The target is serine acetyltransferase from Micrococcales.

Target sequence: MSALYTFLVEWMWGIELPWATTVGPRLRIFHGTGLVVNADARLGADVVLRQGVCIGSRHDGGPSPVIGDGVAFGAASLVLGGIRLGDSSAIGAGAVVLVDVPDHGRMVGNPARLL

Starting minibinder sequence: SNHFRLRPSKNFDPELAEKAFRRAIRLLKKNGWIFEVPPADFDPYDPDIYEAALFLAIAALKNPEFDPGDREELIRAIREIAAAFGGSVKLPFN

Predicted structure:
């Protein structure tokens, strides 16, 4: 059923829908402009996304991030590569995260560092 | 790339798009899915806002805990957004 639904939506609208962006419940989006989430990224429950957030790969064909539950993204933050963001971690506005983040970790800066 | 991309047609109807968008975000909120945009930042001609709303709506529709009646209304709102961009939709549950 979901595969057929996704196919029909993609075919009829000419929109490239993410095949399998796995998104947990209660996703929250604030603003939403400039948002980019790769199809193979995985998002847990209670994630917060803001304008300009990019969740994707570092290189063409590379892996995408796995986002834990309750992760909050600041505006215009980038999270790139086959990394894991731990549950309840927070990503500062404008941060560029290229390494794993522990549960409850707070990342700031470019390149982002744990606080 | 697997990103949502809406392309306005010559027949783009921003009033229909905004009406359908507001209905969609109300249904999403009722079910615990939040889409918030300050009025000063809302541009009814910017496809990015509608693409982000569609991303959220599709994620919500995949969730089995979404209210079945609200699900049907959300699908209708999605169709209205597409119609505002000059598209047509045919879903498996017409």
């Amino acid at each position: 059923m979901s595969a057929l639904y996704t196919f029909l939506v993609e075919w009829m609208w000419g929109i490239e829908l993410p095949w399998a962006t796995t998104v947990g419940p209660r996703l929250r989006i604030f603003h939403g402009t400039g948002l980019v989430v790769n199809a193979d990224a995985r998002l847990g429950a209670d994630v917060v996304l803001r304008q300009g957030v990019c969740i994707g790969s570092r290189h063409d064909g590379g892996p995408s991030p796995v986002i834990g539950d309750g992760v909050a993204f600041g505006a215009a933050s980038l999270v790139l590569g086959g990394i894991r963001l731990g549950d309840s971690s927070a990503i500062g506005a404008g941060a560029v995260v290229l390494v794993d983040v522990p549960d409850h970790g707070r990342m700031v800066g470019n390149p982002a560092r744990l606080l | 790339s697997n990103h949502f991309r809406l392309r306005p047609s010559k027949n783009f109807d921003p009033e229909l798009a905004e009406k359908a968008f507001r209905r969609a975000i109300r249904l999403l909120k009722k079910n615990g899915w939040i889409f918030e945009v300050p009025p000063a930042d809302f541009d009814p001609y910017d496809p990015d806002i509608y693409e982000a709303a569609l991303f959220l709506a599709i994620a919500a529709l995949k969730n089995p805990e979404f209210d079945p009646g609200d699900r049907e209304e959300l699908i209708r709102a999605i169709r209205e957004i597409a119609a505002a961009f000059g598209g047509s939709v045919k879903l498996p549950f017409n």

All structures and outcomes here come from computational prediction, not measurement.

## Step 1: Positions 56 and 79

Problem: With the starting design as the baseline, what does L56->A + R79->E do in the binder's second and third helices?

Solution: The variant is predicted to bind far worse and is dropped. Binder L56 rests against target L27 and I29, while R79 has no lasting contact. Losing leucine's hydrophobic bulk is the likelier cause, but the variant cannot be placed reliably on the target, so its contacts are unknown.

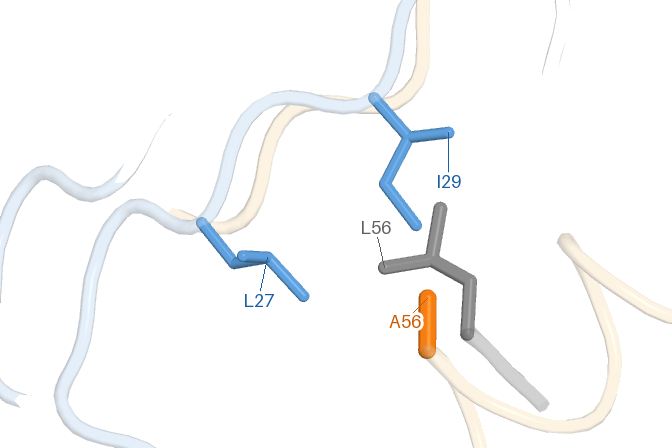
L56->A beside target L27 and I29, with the old side chain gray, the new one orange and target residues blue. Only one of the repeated predictions is pictured each time, with dashes for its possible hydrogen bonds; the description keeps to bonds found in a majority of the models.

## Step 2: Positions 52 and 90

Problem: How does the binder fare with A52->Q + K90->Y?

Solution: The modelled interface deteriorates, and the baseline stays. In the second helix, Q52 keeps alanine's contact with target G32, hydrogen-bonds to its backbone and reaches target L35. Loop residue 90 trades packing against target M12 for a light touch on V9 and W13. Either that loss or a poorly accommodated polar glutamine could outweigh the new bond.

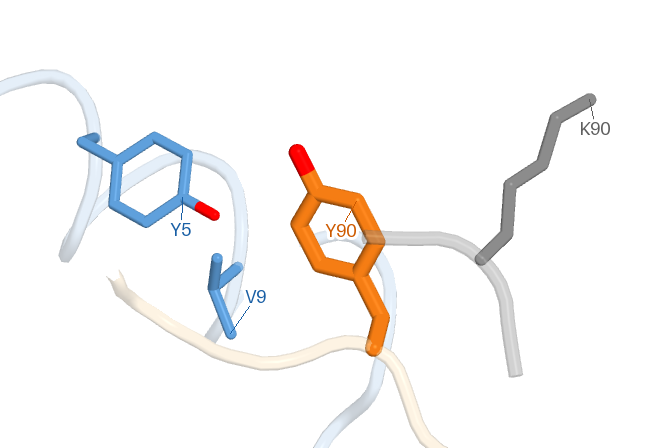
K90->Y with target Y5 and V9.

## Step 3: Positions 4 and 34

Problem: What follows from F4->L + I34->E, in a binder loop and its strand?

Solution: Predicted binding is about the same, and neither substitution is kept. E34 retains the backbone hydrogen bonds to target L27 and I29 and adds a salt bridge to R28. The smaller L4 still meets target L17 and P18 but loses I15, so gain and loss may cancel.

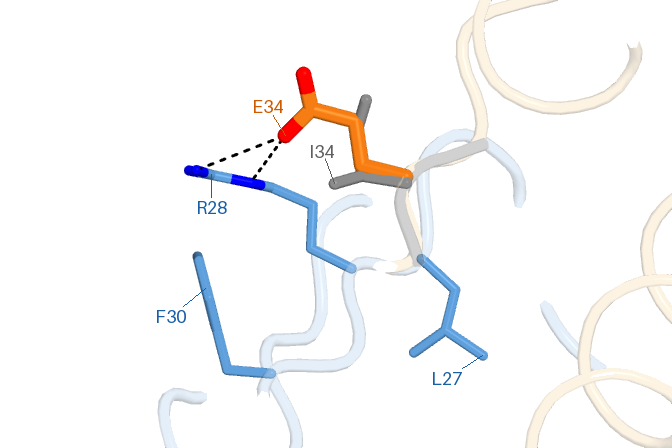
I34->E with target L27, R28 and F30.

## Step 4: Positions 58 and 59

Problem: What does I58->V + A59->Q do in the second helix?

Solution: The modelled interface improves, making this the baseline. V58 gains contact with target W19, and Q59 hydrogen-bonds to that residue's backbone while still touching target V23. Glutamine offers reach and a polar tip that alanine lacks. The binder also shifts, pairing its N2 backbone with target W19, so neither substitution can take sole credit.

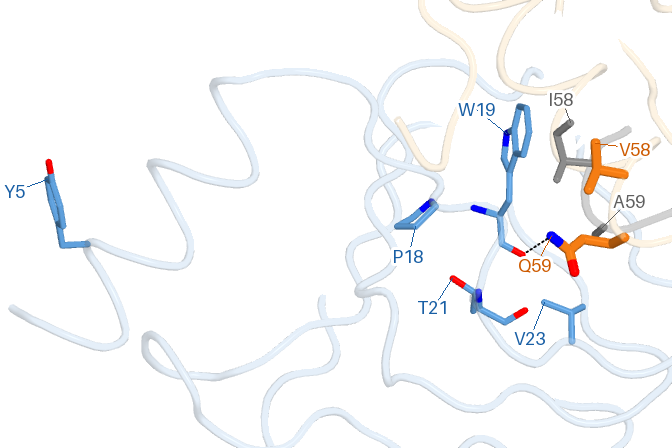
I58->V + A59->Q among target Y5, P18, W19, T21 and V23.

## Step 5: Position 34

Problem: Does I34->L in the strand matter?

Solution: The design is predicted to bind worse, so the baseline stands. Both residues bond to the backbone of target L27 and I29 and lie against R28 and F30. These contacts do not explain the result, though isoleucine's greater preference for strands may contribute.

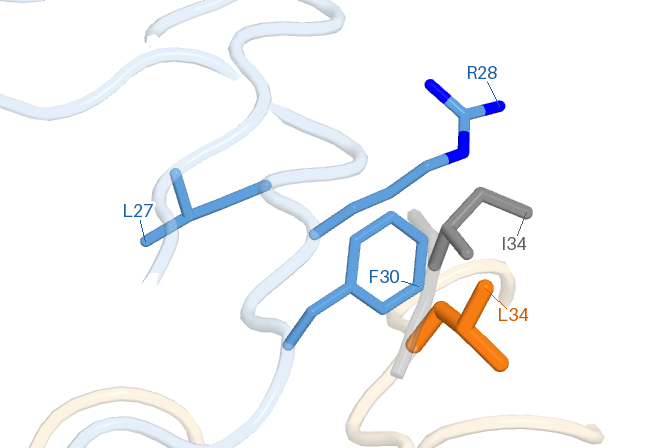
I34->L beside target L27, R28 and F30.

## Step 6: Positions 36 and 55

Problem: What comes of E36->K + F55->L, in the strand and second helix?

Solution: The modelled interface deteriorates, and both are discarded. K36 preserves the backbone bonds to target I29 and H31 and the contact with F30. Residue 55 leaves target L17 and P18 for I15, and binder N2 and Q59 lose their bonds to target W19. The aromatic ring may help seat this target loop, although the charge reversal is not tested alone.

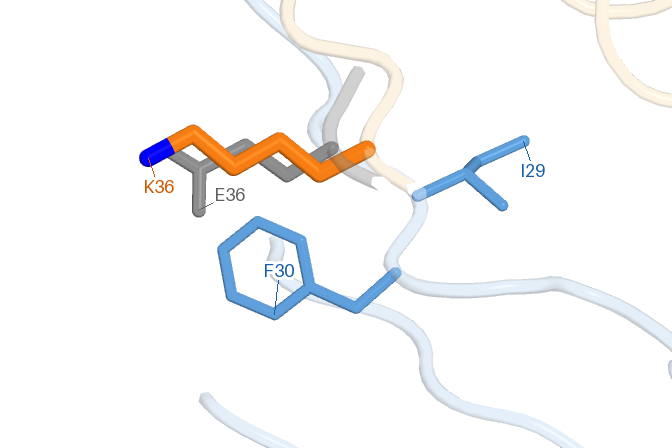
E36->K with target I29 and F30.

## Step 7: Positions 2 and 33

Problem: How do the loop substitutions N2->A + W33->H affect the design?

Solution: It is predicted to bind far worse, and the baseline remains. No dependable bound arrangement emerges. In the baseline, W33 covers target P25, R26 and L27, while N2 touches target P18 and pairs with the W19 backbone. Alanine could still make that backbone bond, which suggests, without proving, that losing tryptophan's broad ring matters more.

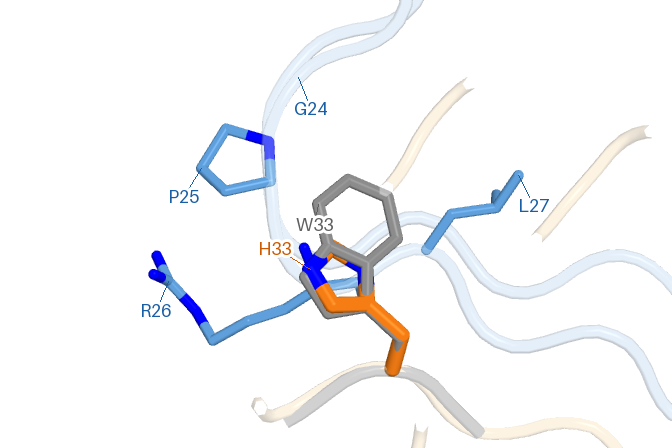
W33->H overlaid on the baseline pose, with target G24, P25, R26 and L27.

## Step 8: Position 91

Problem: What happens with L91->R in the binder's tail?

Solution: The modelled interface deteriorates, so L91 stays. Leucine only grazes target W19, and arginine only grazes target G14. Yet the binder shifts, gaining contacts with target I15, T21 and T33 while N2 loses target P18 and W19, and W33 loses target R26. The added charge may act indirectly through this repositioning.

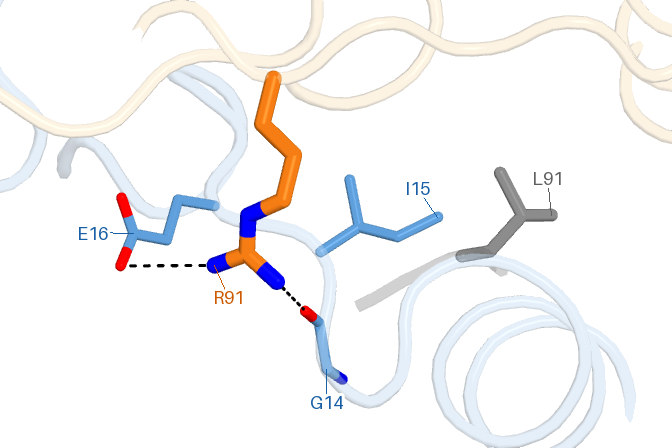
L91->R with target G14, I15 and E16.

## Step 9: Position 46

Problem: What does D46->N do in the loop before the second helix?

Solution: This variant is predicted to bind better and becomes the baseline. Either residue just brushes target T33, so local contacts offer little explanation. Elsewhere, binder H3 gains a hydrogen bond to target E16, perhaps an indirect effect of removing the negative charge.

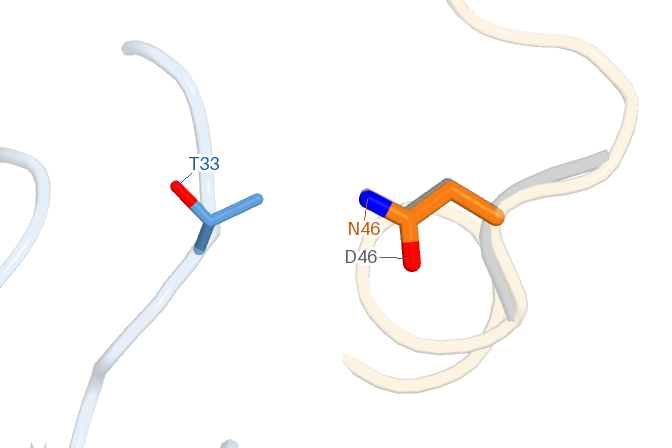
D46->N near target T33.

## Step 10: Positions 34 and 52

Problem: How does I34->L + A52->V compare with the baseline?

Solution: The modelled interface improves, and both are carried forward. L34 makes the same contacts as isoleucine. V52 touches target G32 as alanine does, but also reaches the hydrophobic L17 and I29, although some neighbouring contacts lapse. Since I34->L alone is unfavorable in step 5, valine's added nonpolar bulk probably supplies the gain.

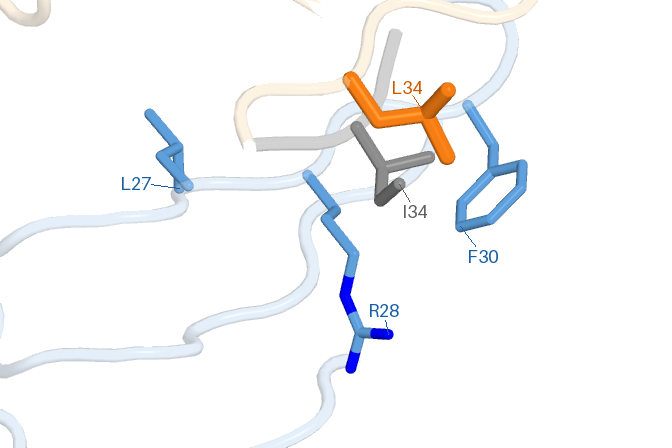
I34->L with target L27, R28 and F30.

## Step 11: Positions 25 and 35

Problem: What is the effect of I25->R + F35->L, in the first helix and the strand?

Solution: Predicted binding hardly changes, and the baseline is retained. Residue 25 has no persistent target contact in either form. L35 keeps target I29 but loses H31, possibly offset by gains such as a salt bridge from binder E65 to target R26.

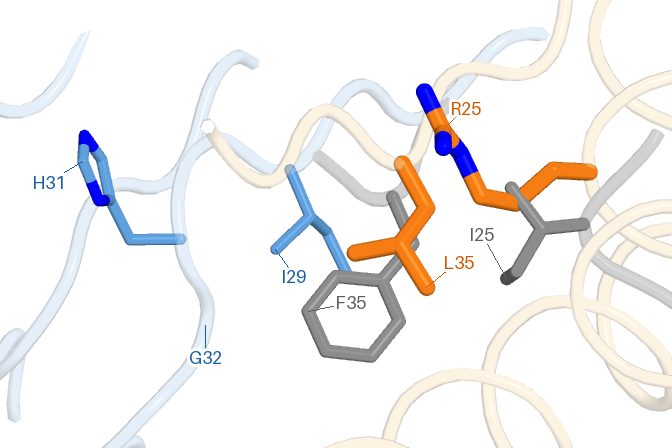
I25->R + F35->L, with target I29, H31 and G32.

## Step 12: Position 82

Problem: Does A82->V in the third helix make a difference?

Solution: The modelled interface is essentially unchanged, and A82 stays. Neither side chain steadily touches the target, so the extra bulk appears to have nothing to engage.

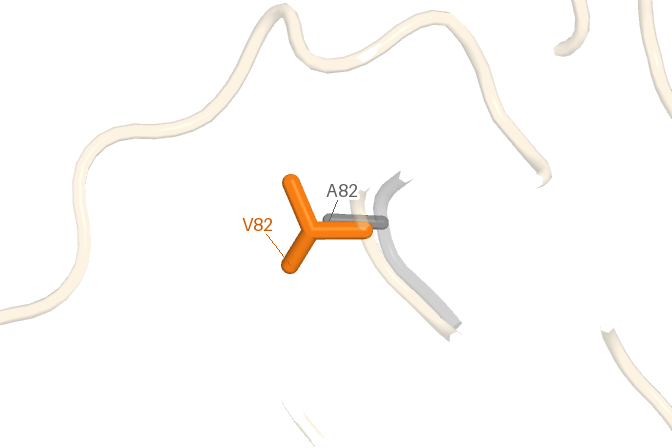
A82->V, with no target residue near enough to draw.

## Step 13: Positions 58 and 59

Problem: What does V58->I + Q59->L do?

Solution: The design is predicted to bind far worse and is set aside. I58 still meets target W19, but L59 cannot form glutamine's side-chain hydrogen bond to that residue's backbone, and it moves from target V23 to L17. The binder shifts, and F55 loses target W19. Together with step 4, this points to Q59 as a polar anchor, though position 58 changes both times.

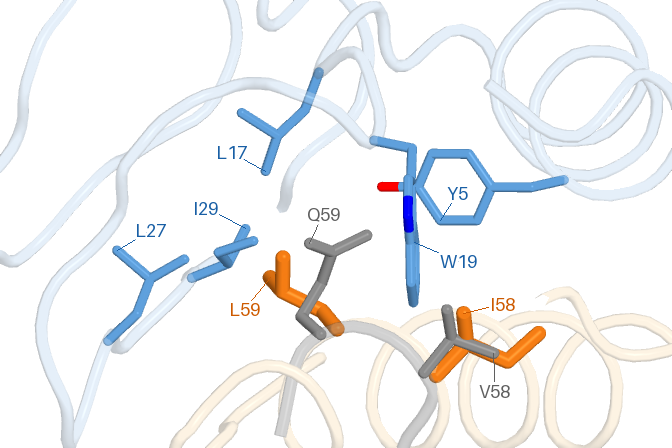
V58->I + Q59->L among target Y5, L17, W19, L27 and I29.

## Step 14: Positions 36 and 56

Problem: How does the design respond to E36->D + L56->I?

Solution: It is predicted to bind about as well, and neither is adopted. D36 keeps the backbone bonds to target I29 and H31, which need no long side chain. I56 holds target L27 and adds I29. Unlike alanine in step 1, it seems to preserve enough hydrophobic bulk.

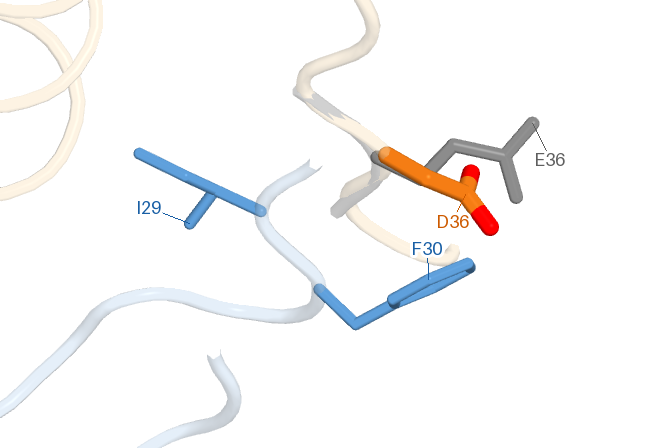
E36->D beside target I29 and F30.

## Step 15: Position 90

Problem: What results from K90->P in the tail?

Solution: The modelled interface holds level, and K90 remains. Both residues only skim target W19, so this loop position apparently tolerates proline's rigidity. New contacts from binder H3 to target E16 and P18 bring no clear benefit.

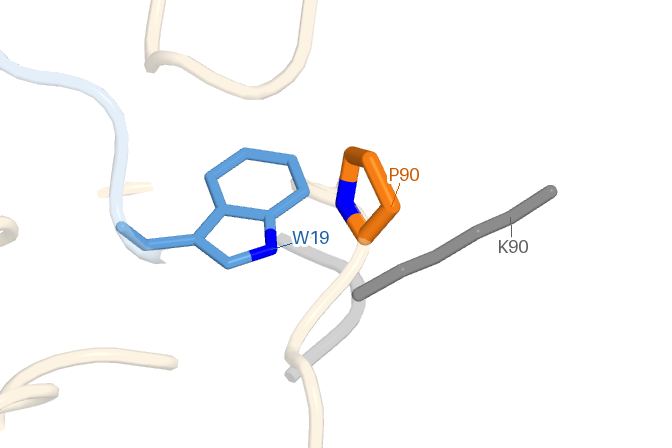
K90->P near target W19.

## Step 16: Position 5

Problem: What does R5->N do in the binder's opening loop?

Solution: Predicted binding stays about the same, as the baseline does. R5 forms a salt bridge with target E16 and a hydrogen bond to the I15 backbone, whereas N5 has no stable contact. The contacts do not explain this tolerance, though polar bonds competing with water often contribute little. The substitution is not kept.

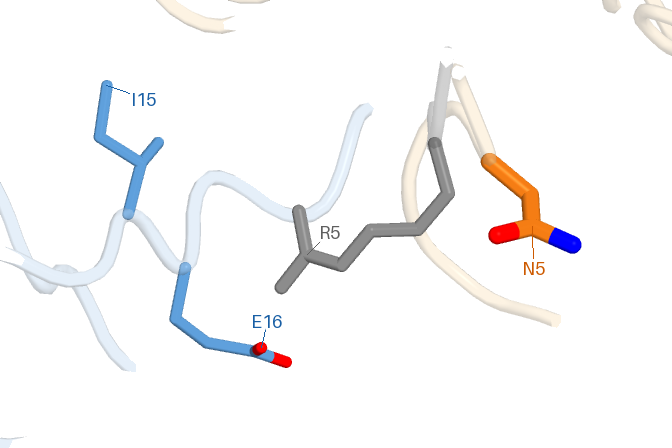
R5->N with target I15 and E16.

## Step 17: Positions 41 and 48

Problem: What comes of D41->E + D48->A, in a loop and the second helix?

Solution: The modelled interface improves, and both join the baseline. The longer E41 keeps the hydrogen bond to target H31 and also lies against it. Where D48 touches only target I15, A48 fits against E10, W13 and I15. Removing a carboxylate beside acidic and hydrophobic residues plausibly helps, but the substitutions are not tested separately.

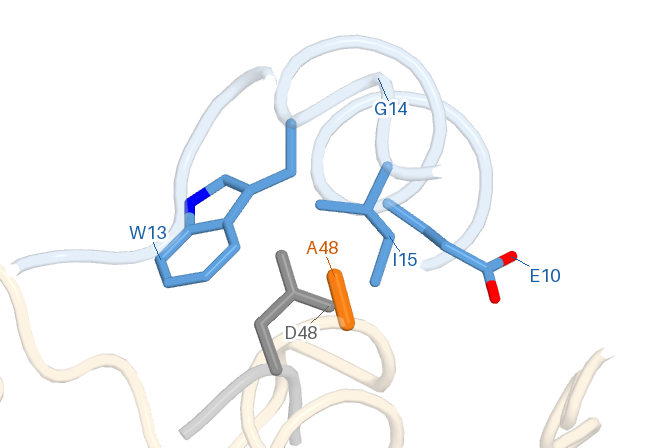
D48->A with target E10, W13, G14 and I15.

## Step 18: Positions 1 and 51

Problem: How does S1->I + E51->N fare, at the chain's start and in the second helix?

Solution: The variant is predicted to bind far worse and is not kept. E51 lies against target E10 despite their like charges, while N51 makes no lasting contact. Residue 1 exchanges faint contacts with target P18 and A39 for W19, and binder H3 loses target E16 and L17. Lost helix packing or a disturbed opening loop may outweigh any relief of repulsion.

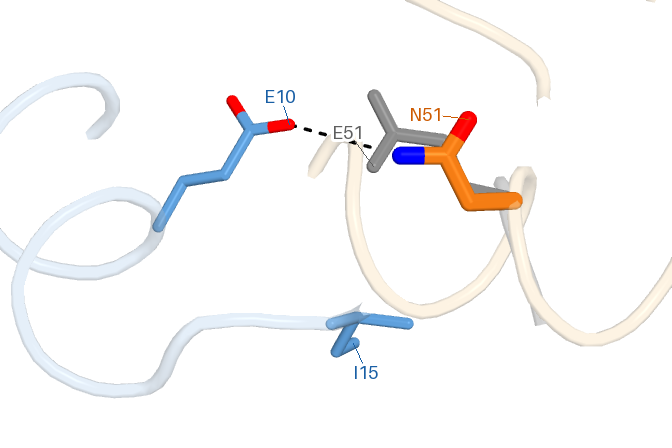
E51->N with target E10 and I15.

## What the predictions favor

The best design comes from step 17 and is predicted to bind far better than the start, with a confidently modelled interface. It carries I34->L + D41->E + D46->N + D48->A + A52->V + I58->V + A59->Q.

Final sequence: SNHFRLRPSKNFDPELAEKAFRRAIRLLKKNGWLFEVPPAEFDPYNPAIYEVALFLAVQALKNPEFDPGDREELIRAIREIAAAFGGSVKLPFN

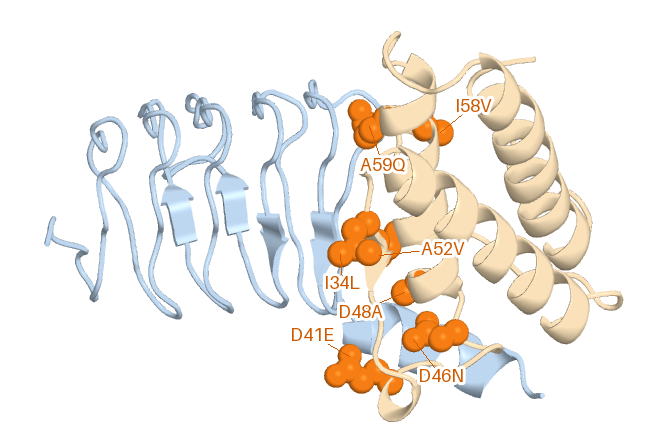
The final complex, with the target pale blue, the binder pale orange and side chains that differ from the start as orange spheres.

The predictions favor a binder strand at positions 34 to 36 whose backbone pairs with target L27, I29 and H31. It is flanked by a broad aromatic at 33, covering target P25 to L27, and by glutamate at 41, reaching target H31.

In the binder's second helix, they favor a small uncharged residue at 48, a compact hydrophobe at 52, an aromatic at 55 and leucine or isoleucine at 56. These cover target W13, I15, L17, W19, L27 and I29. Glutamine at binder position 59 adds a bond to the target W19 backbone, and asparagine is preferred to aspartate at 46. Most of these preferences are inferred from paired substitutions.

The predictions argue against markedly shrinking binder W33, F55 or L56, making position 59 nonpolar, placing arginine at 91, or combining S1->I + E51->N. The substitutions at binder positions 5 and 82, and proline at 90, make little predicted difference.